Nanobody design against an AraC/XylS-type helix-turn-helix protein

The starting design is a 124-residue nanobody that sits with all three CDR loops against a largely helical surface of its target, an AraC/XylS-type helix-turn-helix protein from Flavobacteriaceae, of which the sequence here may be a single domain. All structures and binding effects described here come from computation, and none has been measured in the laboratory.

Target sequence: MFPSSEVTTNNIDEIFLDKATKIIVNNISDVDFKQEDLLKEMGIGRSQLYRKINSLTGNNPSYFIRTIRLRYASDLLVQNKYSIKEVTHLSGFNSTAYFSKTFRELFNVTPSEYIEQHKKETE

Starting nanobody: QVQLVESGGGLVQAGGSLKVSCAASGRTFSNYSMAWFRQAPGKEREFVSGINWLGRTLYADSVKGRFTISRDNTKNTVSLQMDSLKPEDTAVYYCAAGGLYGVSVSDPNDMAYWGQGTQVTVSS

Co-folded model of the target and the binder:
């Protein structure tokens, strides 16, 4: 018997987060995808999802989904192929106003400012 | 589109310390999970330590307690402080960055960008 409990526990947590993130990304543009859909895809109960996501990220599952959407949006913004309205919808937001507000909360800049920052960085 | 450049490798005696650093260019550093991997001659590349974009750190069992990963967002660097070095730590150390959507730092197949590596040699 030889289990490495510390490494095994950390790897299980990492696998859990990657599975959750993959499911969210696979449904990223579906504005109706919610935490209930995530728990169904994960095959777990609501309290287990809440406990695991909260303990691993410090946030509830809805905030975690939104964070993934915002990071997905940030990748689209720097491609310079899409308007802010297009990025909003491609990343699963209904409202450009809400998208811009929550983007600023996460990145400390507006989507327009983020684009400008990355024009400099890609040159 | 991300470039990663390692530095700080070298030769050190067993029991000594060394710090390796990785500078990132061409992107917003804070969006990415970052990791260190190493490869000794004749062996597969193995995970050493990582810090994901959620801020969680992870260490391989073989280095836990001896190595410390850190990041500096003002310099766009990730560093690995290596203390109590052993000859078994001899390897080329690679900096890696994950994709924007990944949290995993421990699987080399999840890394999107790789540095060229820096040699660390620990003499007995």

Residues are numbered sequentially along each chain, not by an antibody scheme. In CDR1, Thr28 lies against target His118 and Asn31 hydrogen-bonds to target Arg71. CDR2 places Trp53 on the helix bearing target Thr67, Ile68 and Arg71, with binder Leu54, Arg56 and Leu58 making contacts alongside. CDR3 reaches target Tyr72 and Asp75 through Leu100 and Tyr101, then follows the helix carrying target Glu14, Leu17 and Asp18. Binder Asp110 lies near the like charge of Asp18. Each step is made on the current lead, the best design so far, and compared with it.

Step 1. R56T/V105E changes Arg56 in CDR2, which rests on target Leu56, and Val105 in CDR3, whose backbone hydrogen-bonds to target Glu14. Predicted affinity falls. The variant has no reliable binding pose, so its contacts are unknown. Threonine may be too short to reach Leu56, and the new glutamate may be repelled by Glu14.

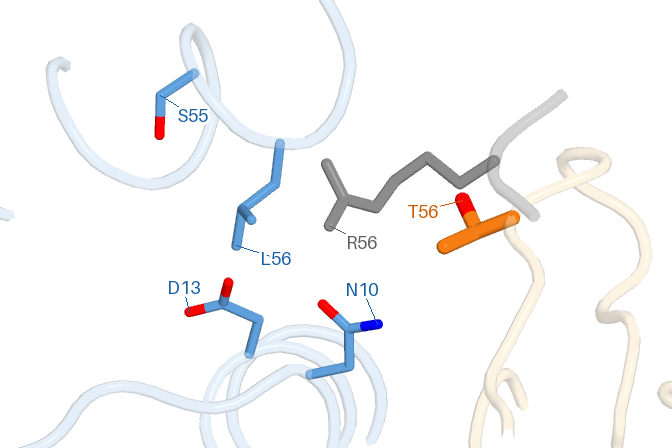
R56T near target Asn10, Asp13 and Leu56, with the old side chain in gray, the new one in orange and target residues in blue. Each close-up shows one of several predicted models, with close polar atoms joined by dashes; the text follows the consensus of the predictions, so the two can differ.

Step 2. W53Y/V103Q replaces Trp53, which covers target Thr67, Ile68 and Arg71, and Val103, which touches target Leu17 and bonds through its backbone to Asp18. The pair is predicted to be damaging, and the complex is no longer modelled with confidence. Tyrosine offers a smaller ring surface, while glutamine brings a polar amide toward a leucine. Either could loosen a nonpolar contact.

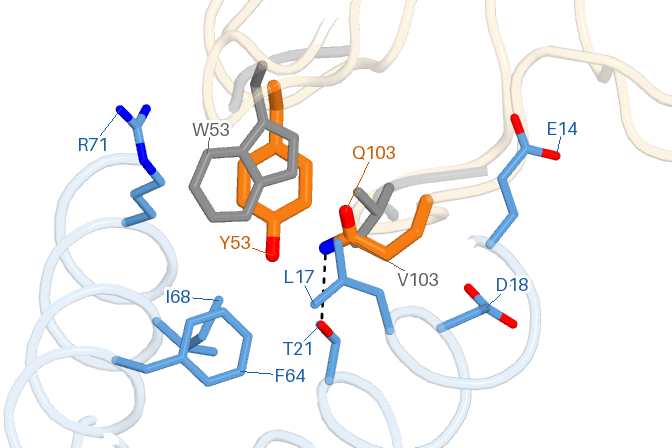
W53Y/V103Q among target Leu17, Asp18, Ile68 and Arg71.

Step 3. T28K acts alone on the CDR1 threonine that leans on target His118 and makes a backbone hydrogen bond to it. Predicted affinity drops, with no dependable placement for the nanobody. A long, flexible, charged lysine may fit poorly where a compact side chain sat.

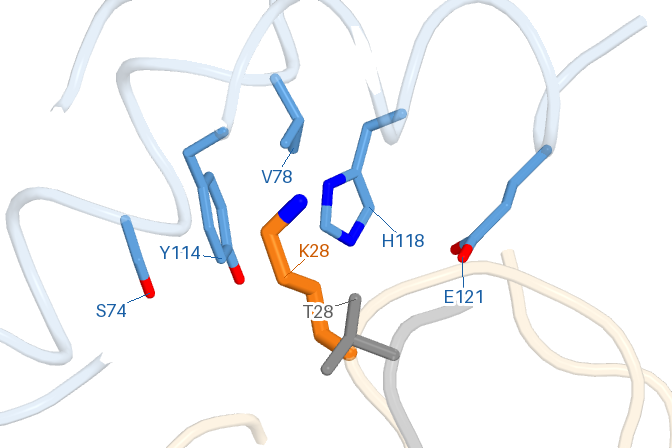
T28K laid onto the earlier design's pose, beside target Val78, Tyr114 and His118.

Step 4. T28Y/S104H alters the same His118 contact along with Ser104, which touches target Glu14 and has a backbone hydrogen bond to Asp18. This combination is predicted to be damaging. Its pose is uncertain, but both substitutions put rings in place of small side chains, so crowding at either site is plausible.

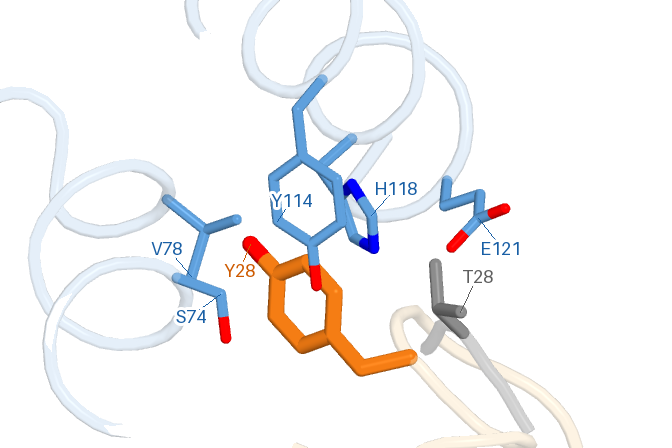
T28Y laid onto the earlier design's pose, near target Val78, Tyr114 and His118.

Step 5. T28S removes just a methyl group from the threonine lying against target His118. Predicted affinity falls, and no convincing pose emerges. Serine keeps the hydroxyl and could make the same backbone bond, so excess bulk cannot explain every loss at this position. Taken with lysine and tyrosine, the result suggests that threonine's small, branched shape matters.

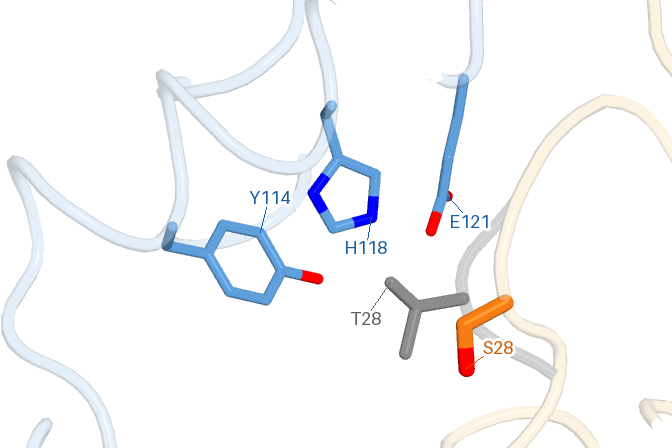
T28S laid onto the earlier design's pose, with target Tyr114, His118 and Glu121.

Step 6. R27N/W53L exchanges Arg27, which only grazes target His118 and Glu121, and Trp53, which lies over Thr67, Ile68 and Arg71. The change is predicted to be damaging and leaves the binding mode unresolved. Leucine is hydrophobic but lacks the broad, flat indole that can lie along an arginine. Losing a positive charge near Glu121 may also contribute.

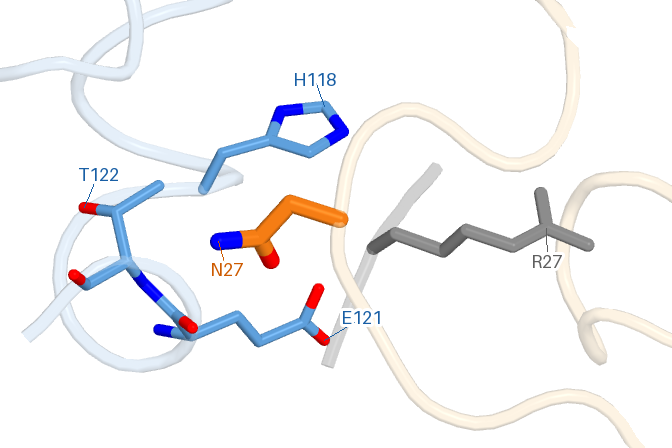
R27N beside target His118, Glu121 and Thr122.

Step 7. W53A/S104Y trims Trp53 from the patch around target Ile68 and enlarges Ser104, next to target Glu14 and Asp18. Predicted affinity declines, and the model cannot settle on an arrangement. Alanine would leave most of the tryptophan's footprint bare, while tyrosine, like histidine before it, may be too bulky at 104.

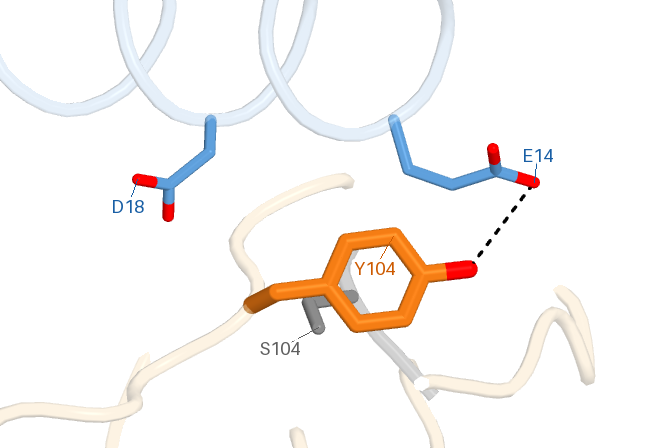
S104Y next to target Glu14 and Asp18.

Step 8. R56Y/S106Y puts tyrosines in place of Arg56, in contact with target Leu56, and Ser106, which hydrogen-bonds to target Glu14 through both backbone and side chain. Together they are predicted to be damaging. With no trustworthy pose, the cause can only be inferred: position 56 loses its charge and flexibility, as in step 1, and the hydroxyl at 106 moves much farther from the backbone.

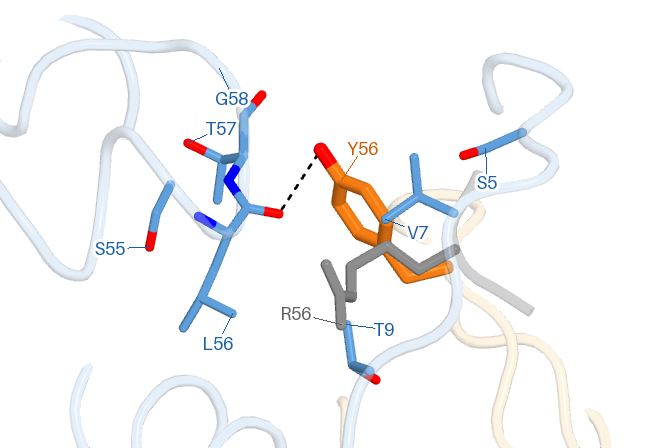
R56Y near target Thr9, Ser55, Leu56 and Thr57.

Step 9. S30E/W53E introduces glutamates at Ser30, which brushes target Arg71, and at Trp53, which spans Thr67, Ile68 and Arg71. Predicted affinity falls, and the nanobody finds no well-defined position. Any attraction to Arg71 may fail to repay the loss of nonpolar surface over Ile68. Every replacement of Trp53 has fared worse, though always with a second substitution present.

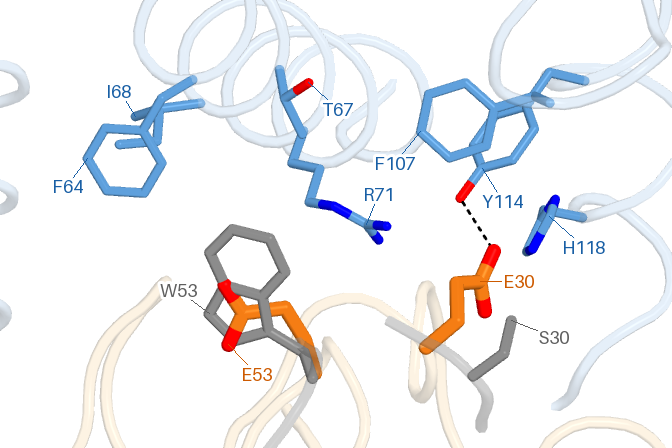
S30E/W53E around target Phe64, Thr67, Ile68 and Arg71.

Step 10. L58Y/S106N changes Leu58, which touches target Asn10, and Ser106, a hydrogen-bond partner of target Glu14. The substitutions are predicted to be damaging, and the modelled complex is too uncertain to inspect. Tyrosine may crowd the loop around Asn10, or asparagine may not reproduce serine's short-range bonding. The starting design remains the current lead.

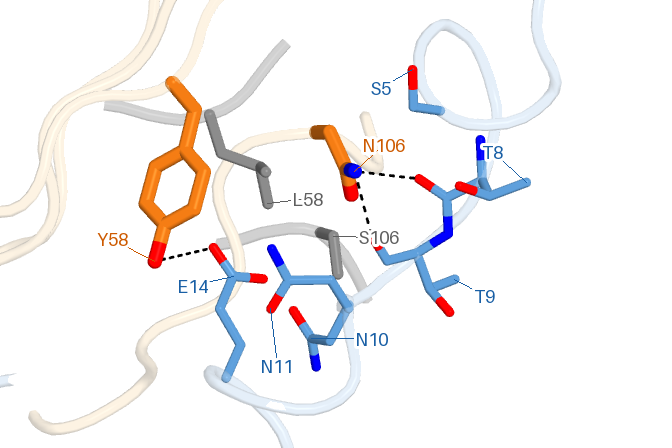
L58Y/S106N by target Thr9, Asn10, Asn11 and Glu14.

Step 11. S104N swaps an amide for the hydroxyl of Ser104, which contacts target Glu14 and bonds through its backbone to Asp18. Predicted affinity rises, and this variant becomes the current lead. Asn104 rests against Asp18 without the earlier backbone bond, and binder Arg56 leaves target Leu56 to form a salt bridge with Glu14. Binder Leu54 loses its contact with Phe64, and Tyr101 no longer lies against Asp75. A modest polar side chain seems to suit this acidic helix where rings may not, though the benefit could come through the new salt bridge.

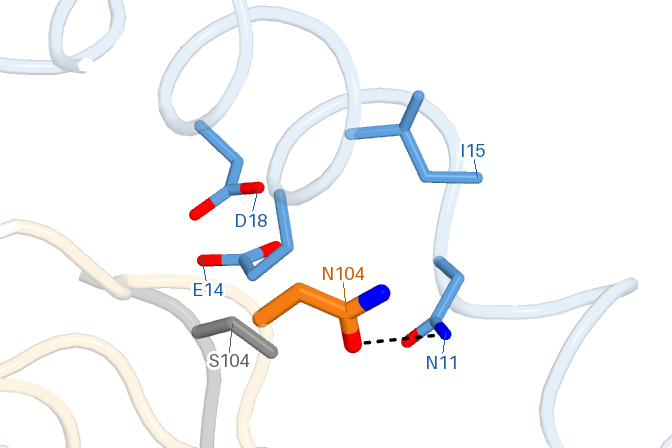
S104N among target Asn11, Glu14, Ile15 and Asp18.

Step 12. Y59R/V103M replaces Tyr59, which has no persistent target contact, and Val103, which now touches both target Leu17 and Asp18 and keeps its backbone bond to the latter. Predicted affinity rises sharply, and both substitutions are carried forward. Arg59 makes a backbone hydrogen bond to target Thr9, binder Leu58 also meets Thr9, and Arg56 regains its contact with target Leu56. Met103 has the same partners as valine. Its longer nonpolar chain may fit Leu17 more closely, without the polar tip of the glutamine tried earlier, but the credit cannot be divided between the two substitutions.

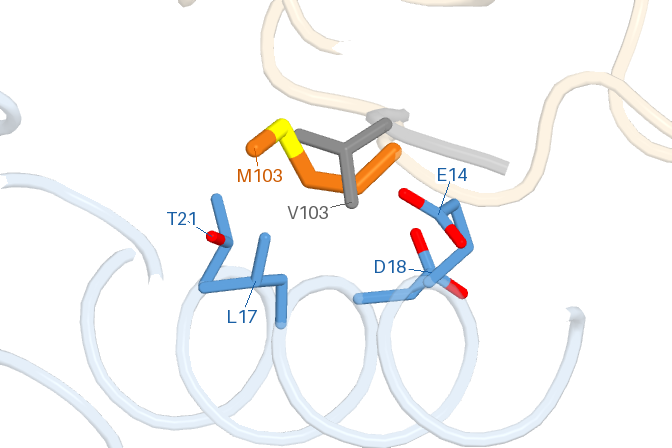
V103M against target Glu14, Leu17, Asp18 and Thr21.

Step 13. L54I/N104P changes Leu54, resting on target Thr57, and Asn104, resting on target Asp18. The pair is predicted to be severely damaging, with no credible pose, and is set aside. Proline removes a backbone NH and restricts the CDR3 loop where it follows the acidic helix. Isoleucine's branch near the backbone could also disturb CDR2.

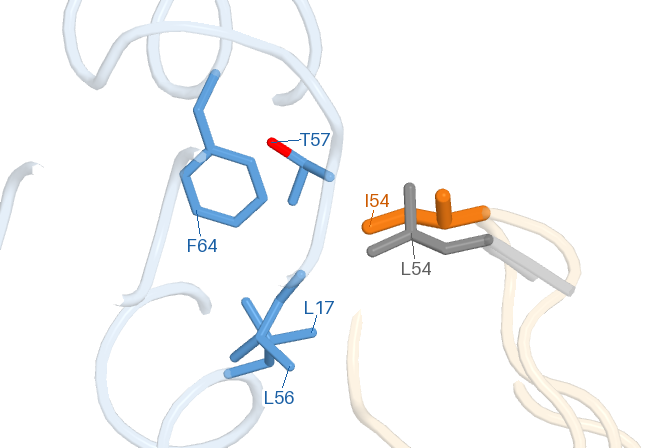
L54I near target Leu17, Leu56, Thr57 and Phe64.

Step 14. R59Y/V105T restores tyrosine in place of Arg59, whose backbone bonds to target Thr9, and alters Val105, which by now has no steady target contact. This is predicted to be advantageous and gives a new current lead. Tyr59 only skims Thr9 and Thr105 makes no lasting contact, so neither residue's own contacts explain the gain. Elsewhere, binder Tyr101 picks up target Lys22 and Asn104 picks up Glu14, which may reflect a small resettling of CDR3. Arginine at 59 appears dispensable in this setting.

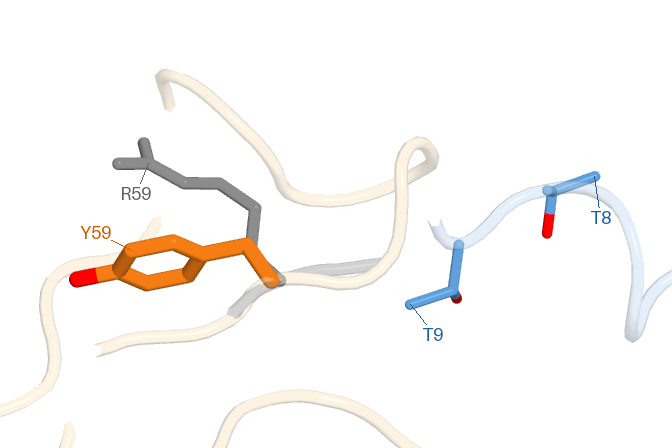
R59Y beside target Thr8 and Thr9.

Step 15. N31L replaces Asn31, which in the current lead lies against target Arg71 and hydrogen-bonds to its backbone and to the side chains of Arg71, Ser74 and Asp75. Predicted affinity falls steeply, and the pose becomes unreliable. Leucine is similar in size but its side chain can neither donate nor accept hydrogen bonds, so it probably leaves this polar cluster unsatisfied. As a lone substitution, it points directly to the value of Asn31.

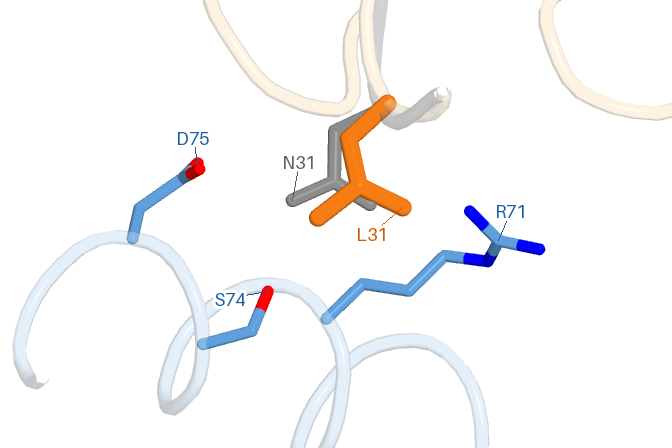
N31L laid onto the earlier design's pose, facing target Arg71, Ser74 and Asp75.

Step 16. R56K/M103P changes Arg56, now salt-bridged to target Asp13 and Glu14, and Met103, which covers Leu17, Asp18 and Thr21 and has a backbone bond to Asp18. The result is predicted to be highly damaging, and no firm binding mode is found. Lysine keeps the charge but lacks the broad guanidinium group suited to bridging carboxylates. Proline would sacrifice methionine's reach and probably the backbone bond. Either could account for the loss.

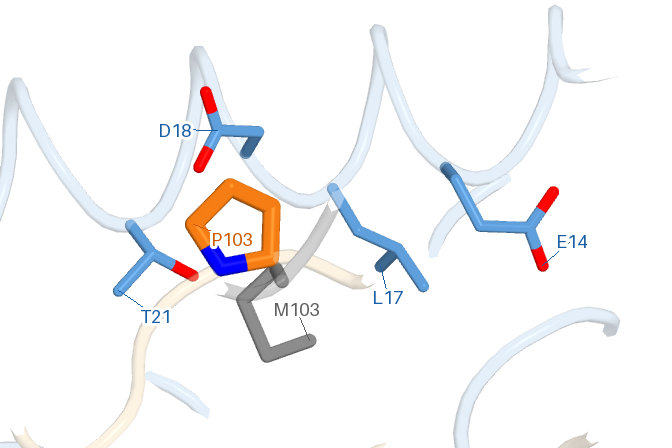
M103P laid onto the earlier design's pose, with target Glu14, Leu17, Asp18 and Thr21.

The best design overall is the lead from step 14, which differs from the start by V103M/S104N/V105T. Its predicted affinity is far higher than that of the starting design, and its interface is modelled with confidence.

Final nanobody: QVQLVESGGGLVQAGGSLKVSCAASGRTFSNYSMAWFRQAPGKEREFVSGINWLGRTLYADSVKGRFTISRDNTKNTVSLQMDSLKPEDTAVYYCAAGGLYGMNTSDPNDMAYWGQGTQVTVSS

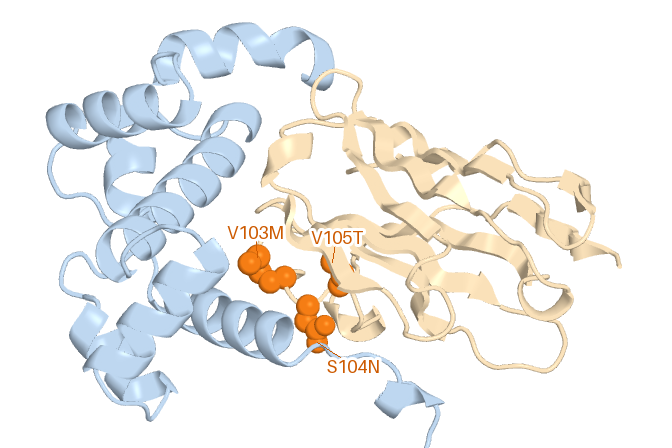
The whole final complex, with the target in pale blue, the nanobody in pale orange and the side chains that differ from the start as orange spheres.

Around target Arg71, the predictions favor a polar anchor beside a broad aromatic surface. Binder Asn31 supplies the hydrogen bonds to Arg71, Ser74 and Asp75, while Trp53 covers Ile68 and Arg71. Position 28 favors threonine, which in the final model bonds to target Asp75 and touches Val78 and Tyr114. Lone substitutions support Asn31 and Thr28, whereas the case for Trp53 rests on paired ones.

Along the helix from target Asp13 to Val25, the predictions favor arginine at binder position 56 for Asp13 and Glu14, a nonpolar chain such as methionine at 103 for Leu17 and Thr21, and asparagine at 104 between Glu14 and Asp18. Only the asparagine's benefit was isolated. Binder Tyr101 adds contact with target Lys22 and Val25, and Leu58 and Ser106 meet the loop around target Asn11. Positions 59 and 105 make little direct contact.

The predictions argue most clearly against leucine at 31 and against lysine or serine at 28. With less certainty, since each came with another substitution, they also disfavor smaller side chains at 53, replacing Arg56 or Ser106, proline at 103 or 104, aromatic rings at 104, and an added negative charge near target Glu14.